The target is the 9.5 kDa culture filtrate antigen cfp10A.

Target sequence: MPVILVPSSLRRYTAQQAQVTVEGDTVQSVLDSLVDDLPEMRGHLFTANRLRPFVMVFKNGQDIRLLDGLETPVESRDEIRILASIAGG

Starting minibinder sequence: SSVEEIIQALRRIKDEAKTEEATKKIIRVFESRLSDMAEEIKKDPGNEDMKRFFREVFKIRKEALEKLAALQ

This is the structural model for those sequences.
């Protein structure tokens, strides 16, 4: 299961944990699993079915927009970092 | 703050681009982000923090365009 690094702005939804693990084999499915487990996070990450513009997602230090976006493949060794701005709320 | 972390991440992406091809790619990504931000600002025009963020990303895109011109 890949490790997700949670931004400090959203740790209220992970019991202050900086890291969580979820199932998924693409960035889309990893984020879907995350927000299905933690529904209060959905509105902070997505507008409709798209990531909000103030959300960045990195796979192993690389911005997924420079990869395959939400379809970027994810393996169990991968580290997914989320940056999200509270100002967008 | 998380806004500052995002700005620094975008600036690092710009700084790490070393070729004309890499620089063109990050410019397209920045333009896509700016388009998305413009839509969000239209929905919430009173959010000055979002407008400030847009201006910072626009500045980073301008720096990338200057970098591209120097590579050509």
């Amino acid at each position: 299961m890949p490790v997700i690094l949670v931004p400090s702005s959203l740790r209220r939804y992970t019991a202050q944990q900086a890291q969580v693990t979820v199932e998924g084999d693409t960035v889309q499915s990893v984020l879907d699993s995350l927000v299905d487990d933690l529904p209060e996070m959905r509105g902070h990450l997505f507008t409709a079915n798209r990531l909000r513009p103030f959300v960045m997602v990195f796979k192993n230090g690389q911005d997924i927009r420079l990869l395959d976006g939400l379809e970027t493949p994810v393996e169990s060794r991968d580290e997914i970092r989320i940056l999200a701005s509270i100002a967008g709320g | 703050s998380s806004v500052e972390e995002i700005i620094q991440a975008l600036r690092r992406i710009k700084d790490e681009a070393k070729t004309e091809e890499a620089t063109k790619k990050i410019i397209r990504v920045f333009e896509s982000r700016l388009s998305d931000m413009a839509e969000e600002i239209k929905k919430d025009p009173g959010n000055e923090d979002m407008k400030r963020f847009f201006r910072e990303v626009f500045k980073i895109r301008k720096e990338a365009l200057e970098k591209l011109a120097a590579l050509q």

Every structure and outcome here is a computed view of the interface, not a laboratory measurement.

## Trial 1: R33V

The starting design is the first reference, the design each variant is built on and compared with. R33V replaces a binder arginine on helix 2 that forms a salt bridge with target D63 and lies against M56 and the like-charged R65. With this change, the binder is predicted to hold the target far less firmly. No reliable binding arrangement emerges, perhaps because valine can neither reach nor bond with D63.

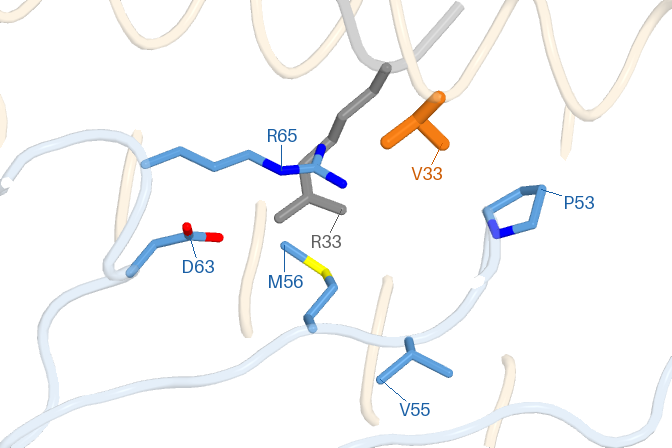
R33V, with the old side chain gray, the new one orange, and target P53, V55, M56, D63 and R65 blue. Here and below, any dashes link polar atoms that lie close in one sampled model; some don't hold up in repeat predictions, and the text doesn't count them.

## Trial 2: M37Y

M37Y changes a helix 2 methionine that rests on target P53. The predicted effect is a tighter hold, and this variant becomes the reference. Y37 touches both P53 and F54 of the target. Binder E40 also reaches F54, while binder D49 leaves target A87. A broad aromatic ring probably covers the proline and phenylalanine better than a slender methionine.

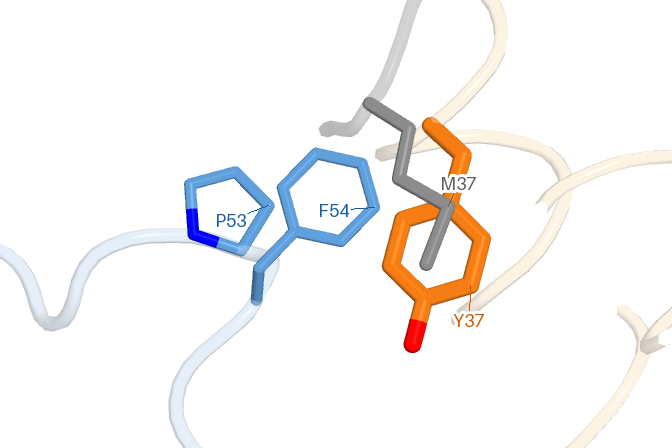
M37Y beside target P53 and F54.

## Trial 3: I6H

I6H replaces a helix 1 isoleucine that sits among target M56, L83, A84 and S85. The change is computed to enhance affinity and joins the reference. H6 keeps most of these contacts, trades A84 for I86, and hydrogen-bonds to the backbone of target F54. That polar anchor may outweigh the hydrogen bond lost between binder S2 and the target's A84 backbone.

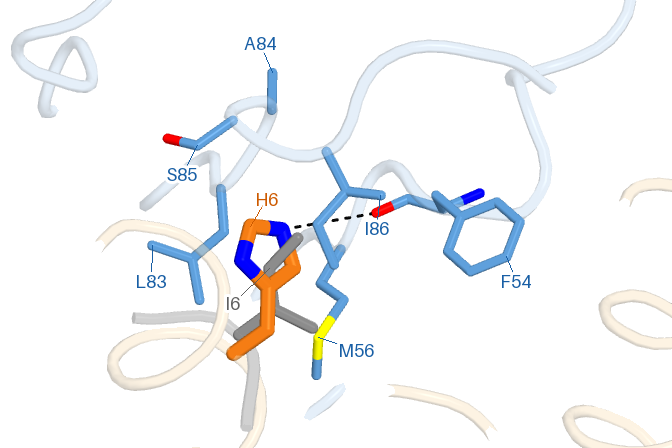
I6H among target F54, M56, L83, A84, S85 and I86.

## Trial 4: N47W

Consider N47W, at a binder loop asparagine that hydrogen-bonds to the backbone of target A87. It leaves predicted binding about the same and is not kept. W47 leans on target F54, binder E40 loses touch with that ring, and binder D49 returns to A87. The gains and losses plausibly cancel.

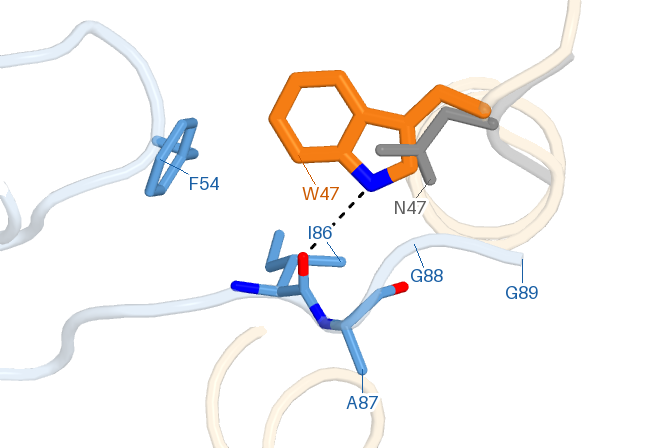
N47W near target F54 and I86 through G89.

## Trial 5: R12Q+R33Q+Y37W

Binder R12 sits near the like-charged target R81, R33 pairs with target D63, and Y37 covers target P53 and F54. With R12Q+R33Q+Y37W, the modelled binder holds on far less firmly. It shifts position, and Q12 finds no lasting partner. Q33 hydrogen-bonds to target R65, while W37 bonds to the target's P53 backbone and touches F54 and M56. Losing the D63 salt bridge may matter, but the three effects cannot be separated.

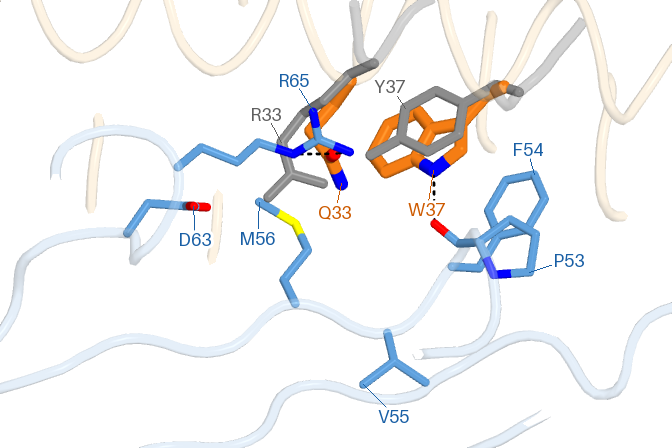
R33Q+Y37W with target P53 through M56, D63 and R65.

## Trial 6: S2A+I26A

S2A+I26A trims a helix 1 serine that grazes target S85 and a helix 2 isoleucine that rests against target L66. The computed hold is looser. A2 still grazes S85, and A26 now hardly reaches L66. Reduced hydrophobic contact is one possible cause, though either change could be responsible.

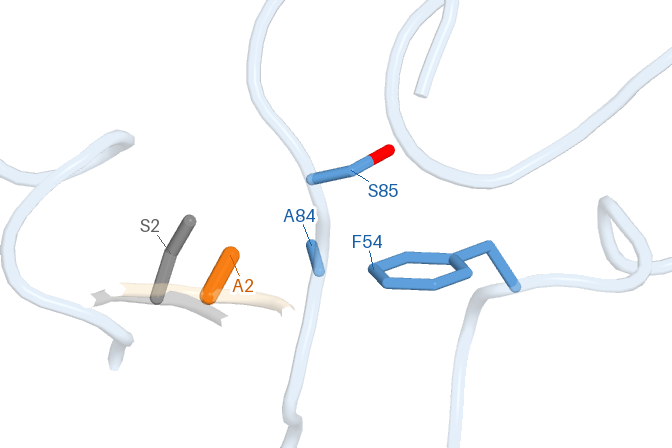
S2A near target F54, A84 and S85.

## Trial 7: D36S+M50T

D36S+M50T alters a helix 2 aspartate paired with target R65 and a helix 3 methionine touching target F54 and G88. The pair is predicted to reduce affinity sharply. S36 has no stable contact, and T50 keeps only F54. Removing the acidic partner of R65 is a likely cost, although it is not tested alone.

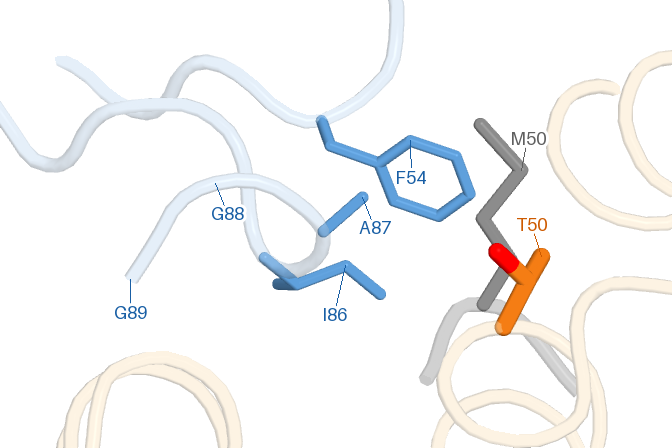
M50T near target F54 and I86 through G89.

## Trial 8: F53L

Take F53L, where the binder's helix 3 phenylalanine contacts target F54, M56 and I86. It hurts predicted binding. L53 maintains none of those contacts, suggesting that hydrophobicity is insufficient here without a suitable shape.

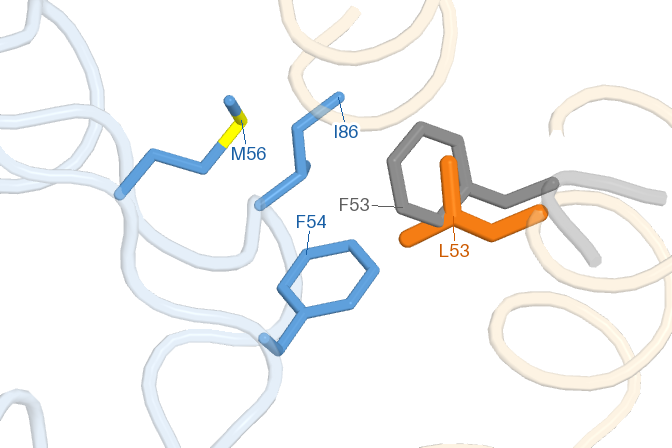
F53L beside target F54, M56 and I86.

## Trial 9: L10G+E40R+M50G

Binder L10 touches target M56, E40 lies along target P53 and F54, and M50 meets target F54 and G88. With L10G+E40R+M50G, the binder is expected to hold far less firmly. Its placement is too uncertain to assign contacts. The glycines probably remove packing and loosen their helices, and the charge reversal may add to the cost.

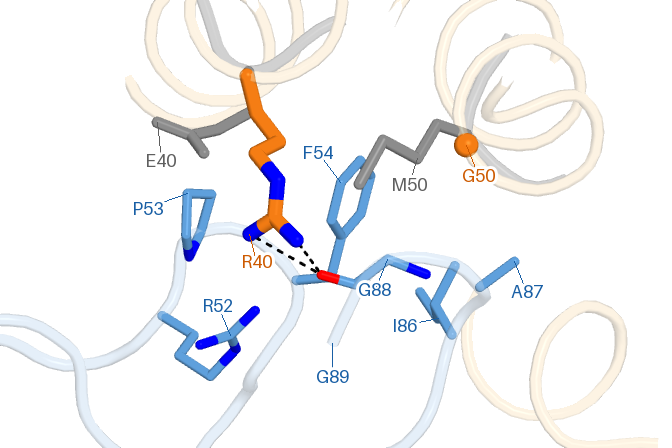
E40R+M50G with target R52 through F54 and I86 through G89.

## Trial 10: E5R+I26T+M50S

Binder E5 pairs with target R81 and touches L83, I26 meets target L66, and M50 meets target F54 and G88. After E5R+I26T+M50S, the predicted hold is neither appreciably tighter nor looser, so the reference stands. R5 only skims L83, T26 only skims L66, and S50 retains F54. Unless the changes offset one another, the lost contacts seem dispensable, which points toward D36S as the larger cost in trial 7.

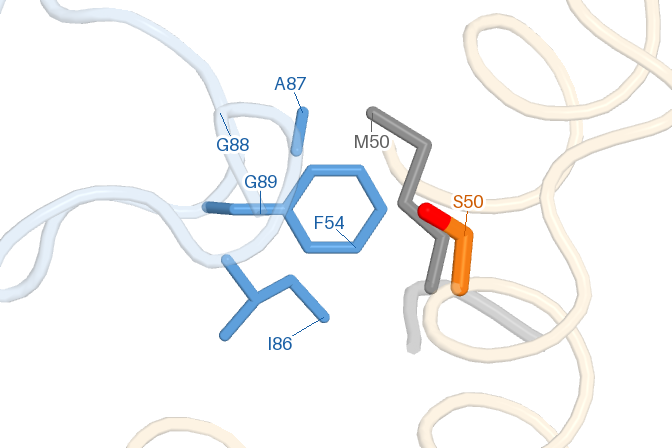
M50S near target F54 and I86 through G89.

## Trial 11: H6I+R33Y

H6I+R33Y replaces the histidine bonded to the target's F54 backbone and the arginine paired with target D63. The combination is computed to reduce affinity greatly. I6 fills its site without the hydrogen bond, while Y33 hydrogen-bonds to D63 and touches target M56 and R65. Binder K25 also lets go of target L66. Since H6I undoes the gain of trial 3, it probably explains part of the drop, leaving the role of R33Y unclear.

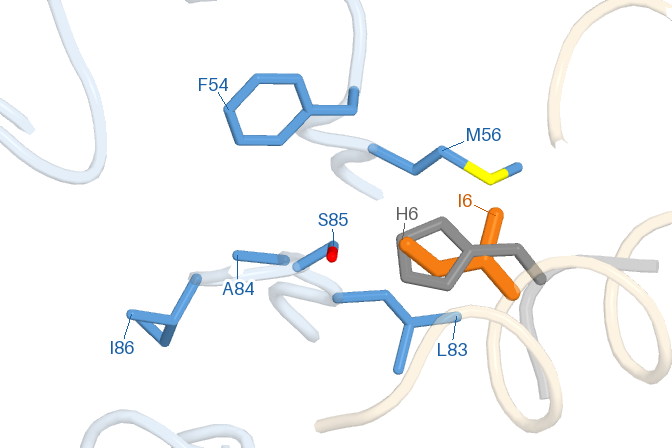
H6I among target F54, M56 and L83 through I86.

## Trial 12: S2A

Now take S2A alone, at the serine that brushes target S85. It hurts modelled binding. A2 makes only glancing contact with target A84, S85 and I86, which does not explain the loss. The result does show that trial 6 need not be blamed on I26A.

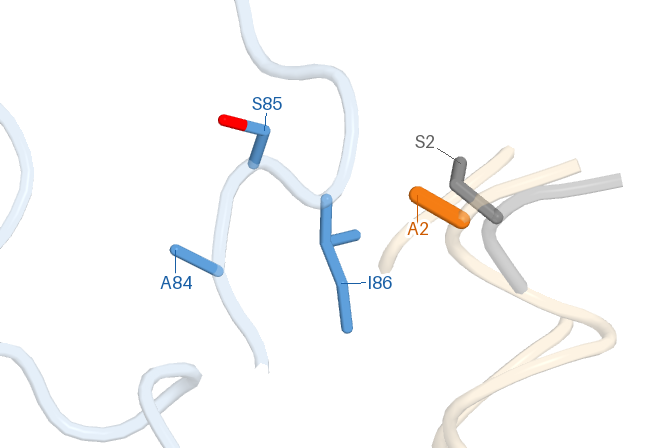
S2A beside target A84, S85 and I86.

## Trial 13: H6W

Binder H6 bonds to the target's F54 backbone and nestles among M56, L83, S85 and I86. With H6W, the binder is predicted to hold far less firmly. W6 keeps the hydrogen bond and touches target F54, M56, L83 and A84. Some contacts form elsewhere, but binder K25 loses its hydrogen bond to target L66, and binder I26 separates from L66 too. The larger ring may seat the binder differently, at the expense of helix 2.

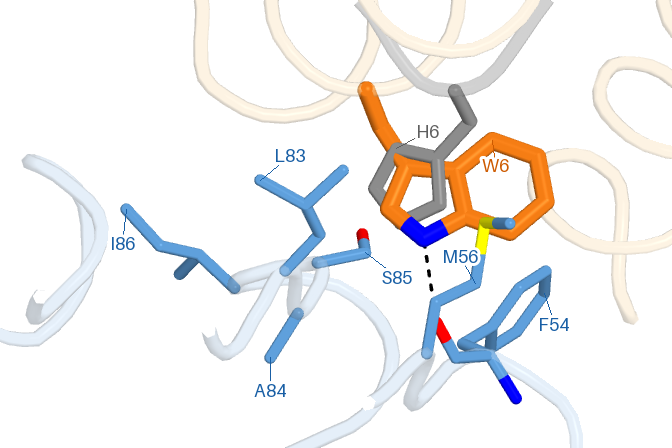
H6W among target F54, M56 and L83 through I86.

## Trial 14: K25M+R33D+N47W

K25M+R33D+N47W replaces the binder's polar links to the target's L66 backbone, D63 side chain and A87 backbone, respectively. The computed hold is far looser, and no dependable complex emerges. Repulsion between binder D33 and target D63 is a reasonable suspect. N47W alone has little effect, but K25M could contribute.

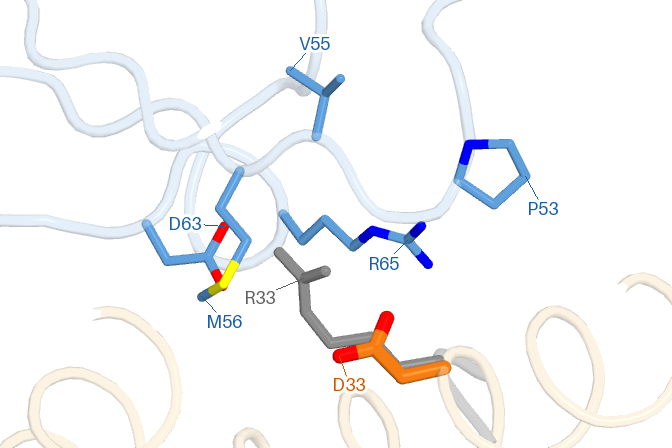
R33D, overlaid on the reference's pose, with target P53, V55, M56, D63 and R65.

## Trial 15: V29D+F53I

V29D+F53I changes a helix 2 valine lying against target R65 and L66, and the phenylalanine touching target F54, M56 and I86. The pair is predicted to enhance affinity and enters the reference. D29 takes over the R65 salt bridge from binder D36, despite sitting near the like-charged target D63. I53 keeps only F54. On helix 1, A9 gains target M56, and H6 trades target L83 and I86 for packing against F54. Either the new charge pairing or the repacking could account for the gain.

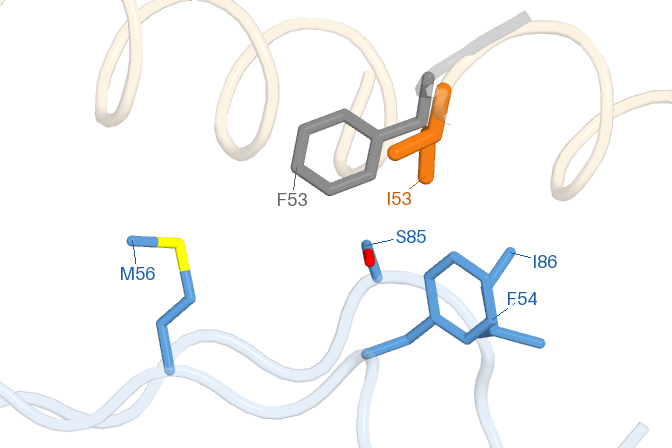
F53I near target F54, M56, S85 and I86.

## Trial 16: L10H+D29V+R33Y

Consider L10H+D29V+R33Y, where binder L10 touches target M56, D29 pairs with target R65, and R33 pairs with target D63 while lying close to R65. The set helps predicted binding and is kept. H10 stays on M56, and V29 again contacts target R65 and L66. Y33 hydrogen-bonds to D63 and lies against M56 and R65, possibly benefiting from having no charge to repel R65. Binder H6 now bonds to the backbones of target F54 and A84. No single change can take the credit, and the contrast with trial 11 suggests that Y33 needs suitable surroundings, perhaps including H6.

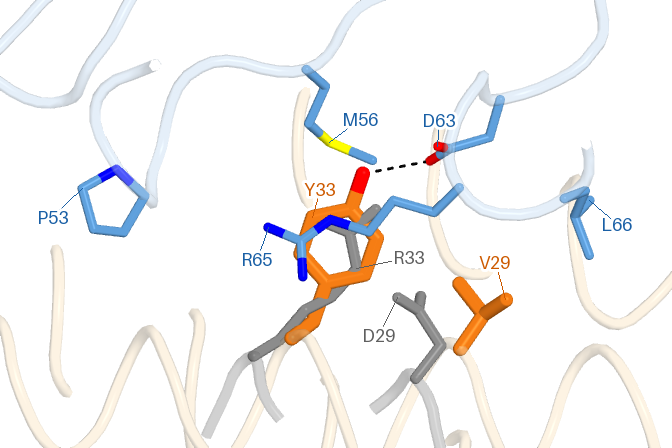
R33Y+D29V with target P53, M56, D63, R65 and L66.

## The resulting design

The best design is that of trial 16. It differs from the start by I6H+L10H+R33Y+M37Y+F53I and is predicted to bind far better, with a confidently modelled interface.

Final binder sequence: SSVEEHIQAHRRIKDEAKTEEATKKIIRVFESYLSDYAEEIKKDPGNEDMKRIFREVFKIRKEALEKLAALQ

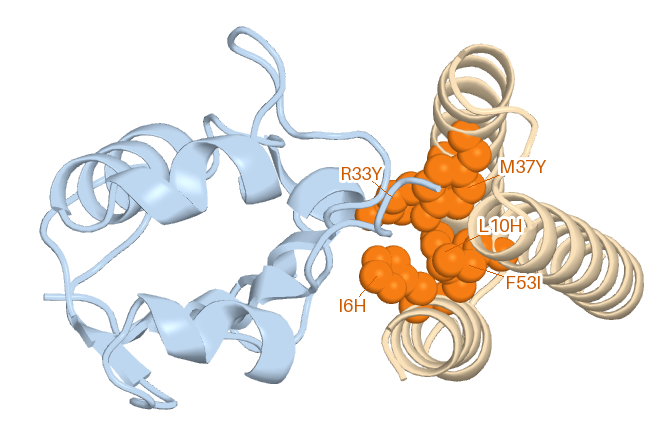
The whole final complex, with the target pale blue, the binder pale orange, and side chains that differ from the start as orange spheres.

## What this target wants

The predictions favor a binder that covers the target's hydrophobic P53, F54, M56 and I86 while hydrogen-bonding to nearby backbone. Histidine at binder position 6 does both, outperforming isoleucine and tryptophan. Tyrosine suits position 37, spanning target P53 and F54. At binder position 53, phenylalanine and isoleucine maintain contact where leucine does not.

Around target D63, R65 and L66, the predictions favor a long side chain at binder position 33 that can bond to D63: arginine or, in the final setting, tyrosine. Every reference also gives R65 an acidic partner, binder D36 or D29. In the final binder, S32 adds a hydrogen bond to R65, while K25, I26 and V29 cover L66.

The predictions argue against alanine at binder position 2, tryptophan at 6, leucine at 53 and short side chains at 33. Glycines in the contacting helices and an unpaired target R65 also look unfavorable, though that evidence comes only from combined changes.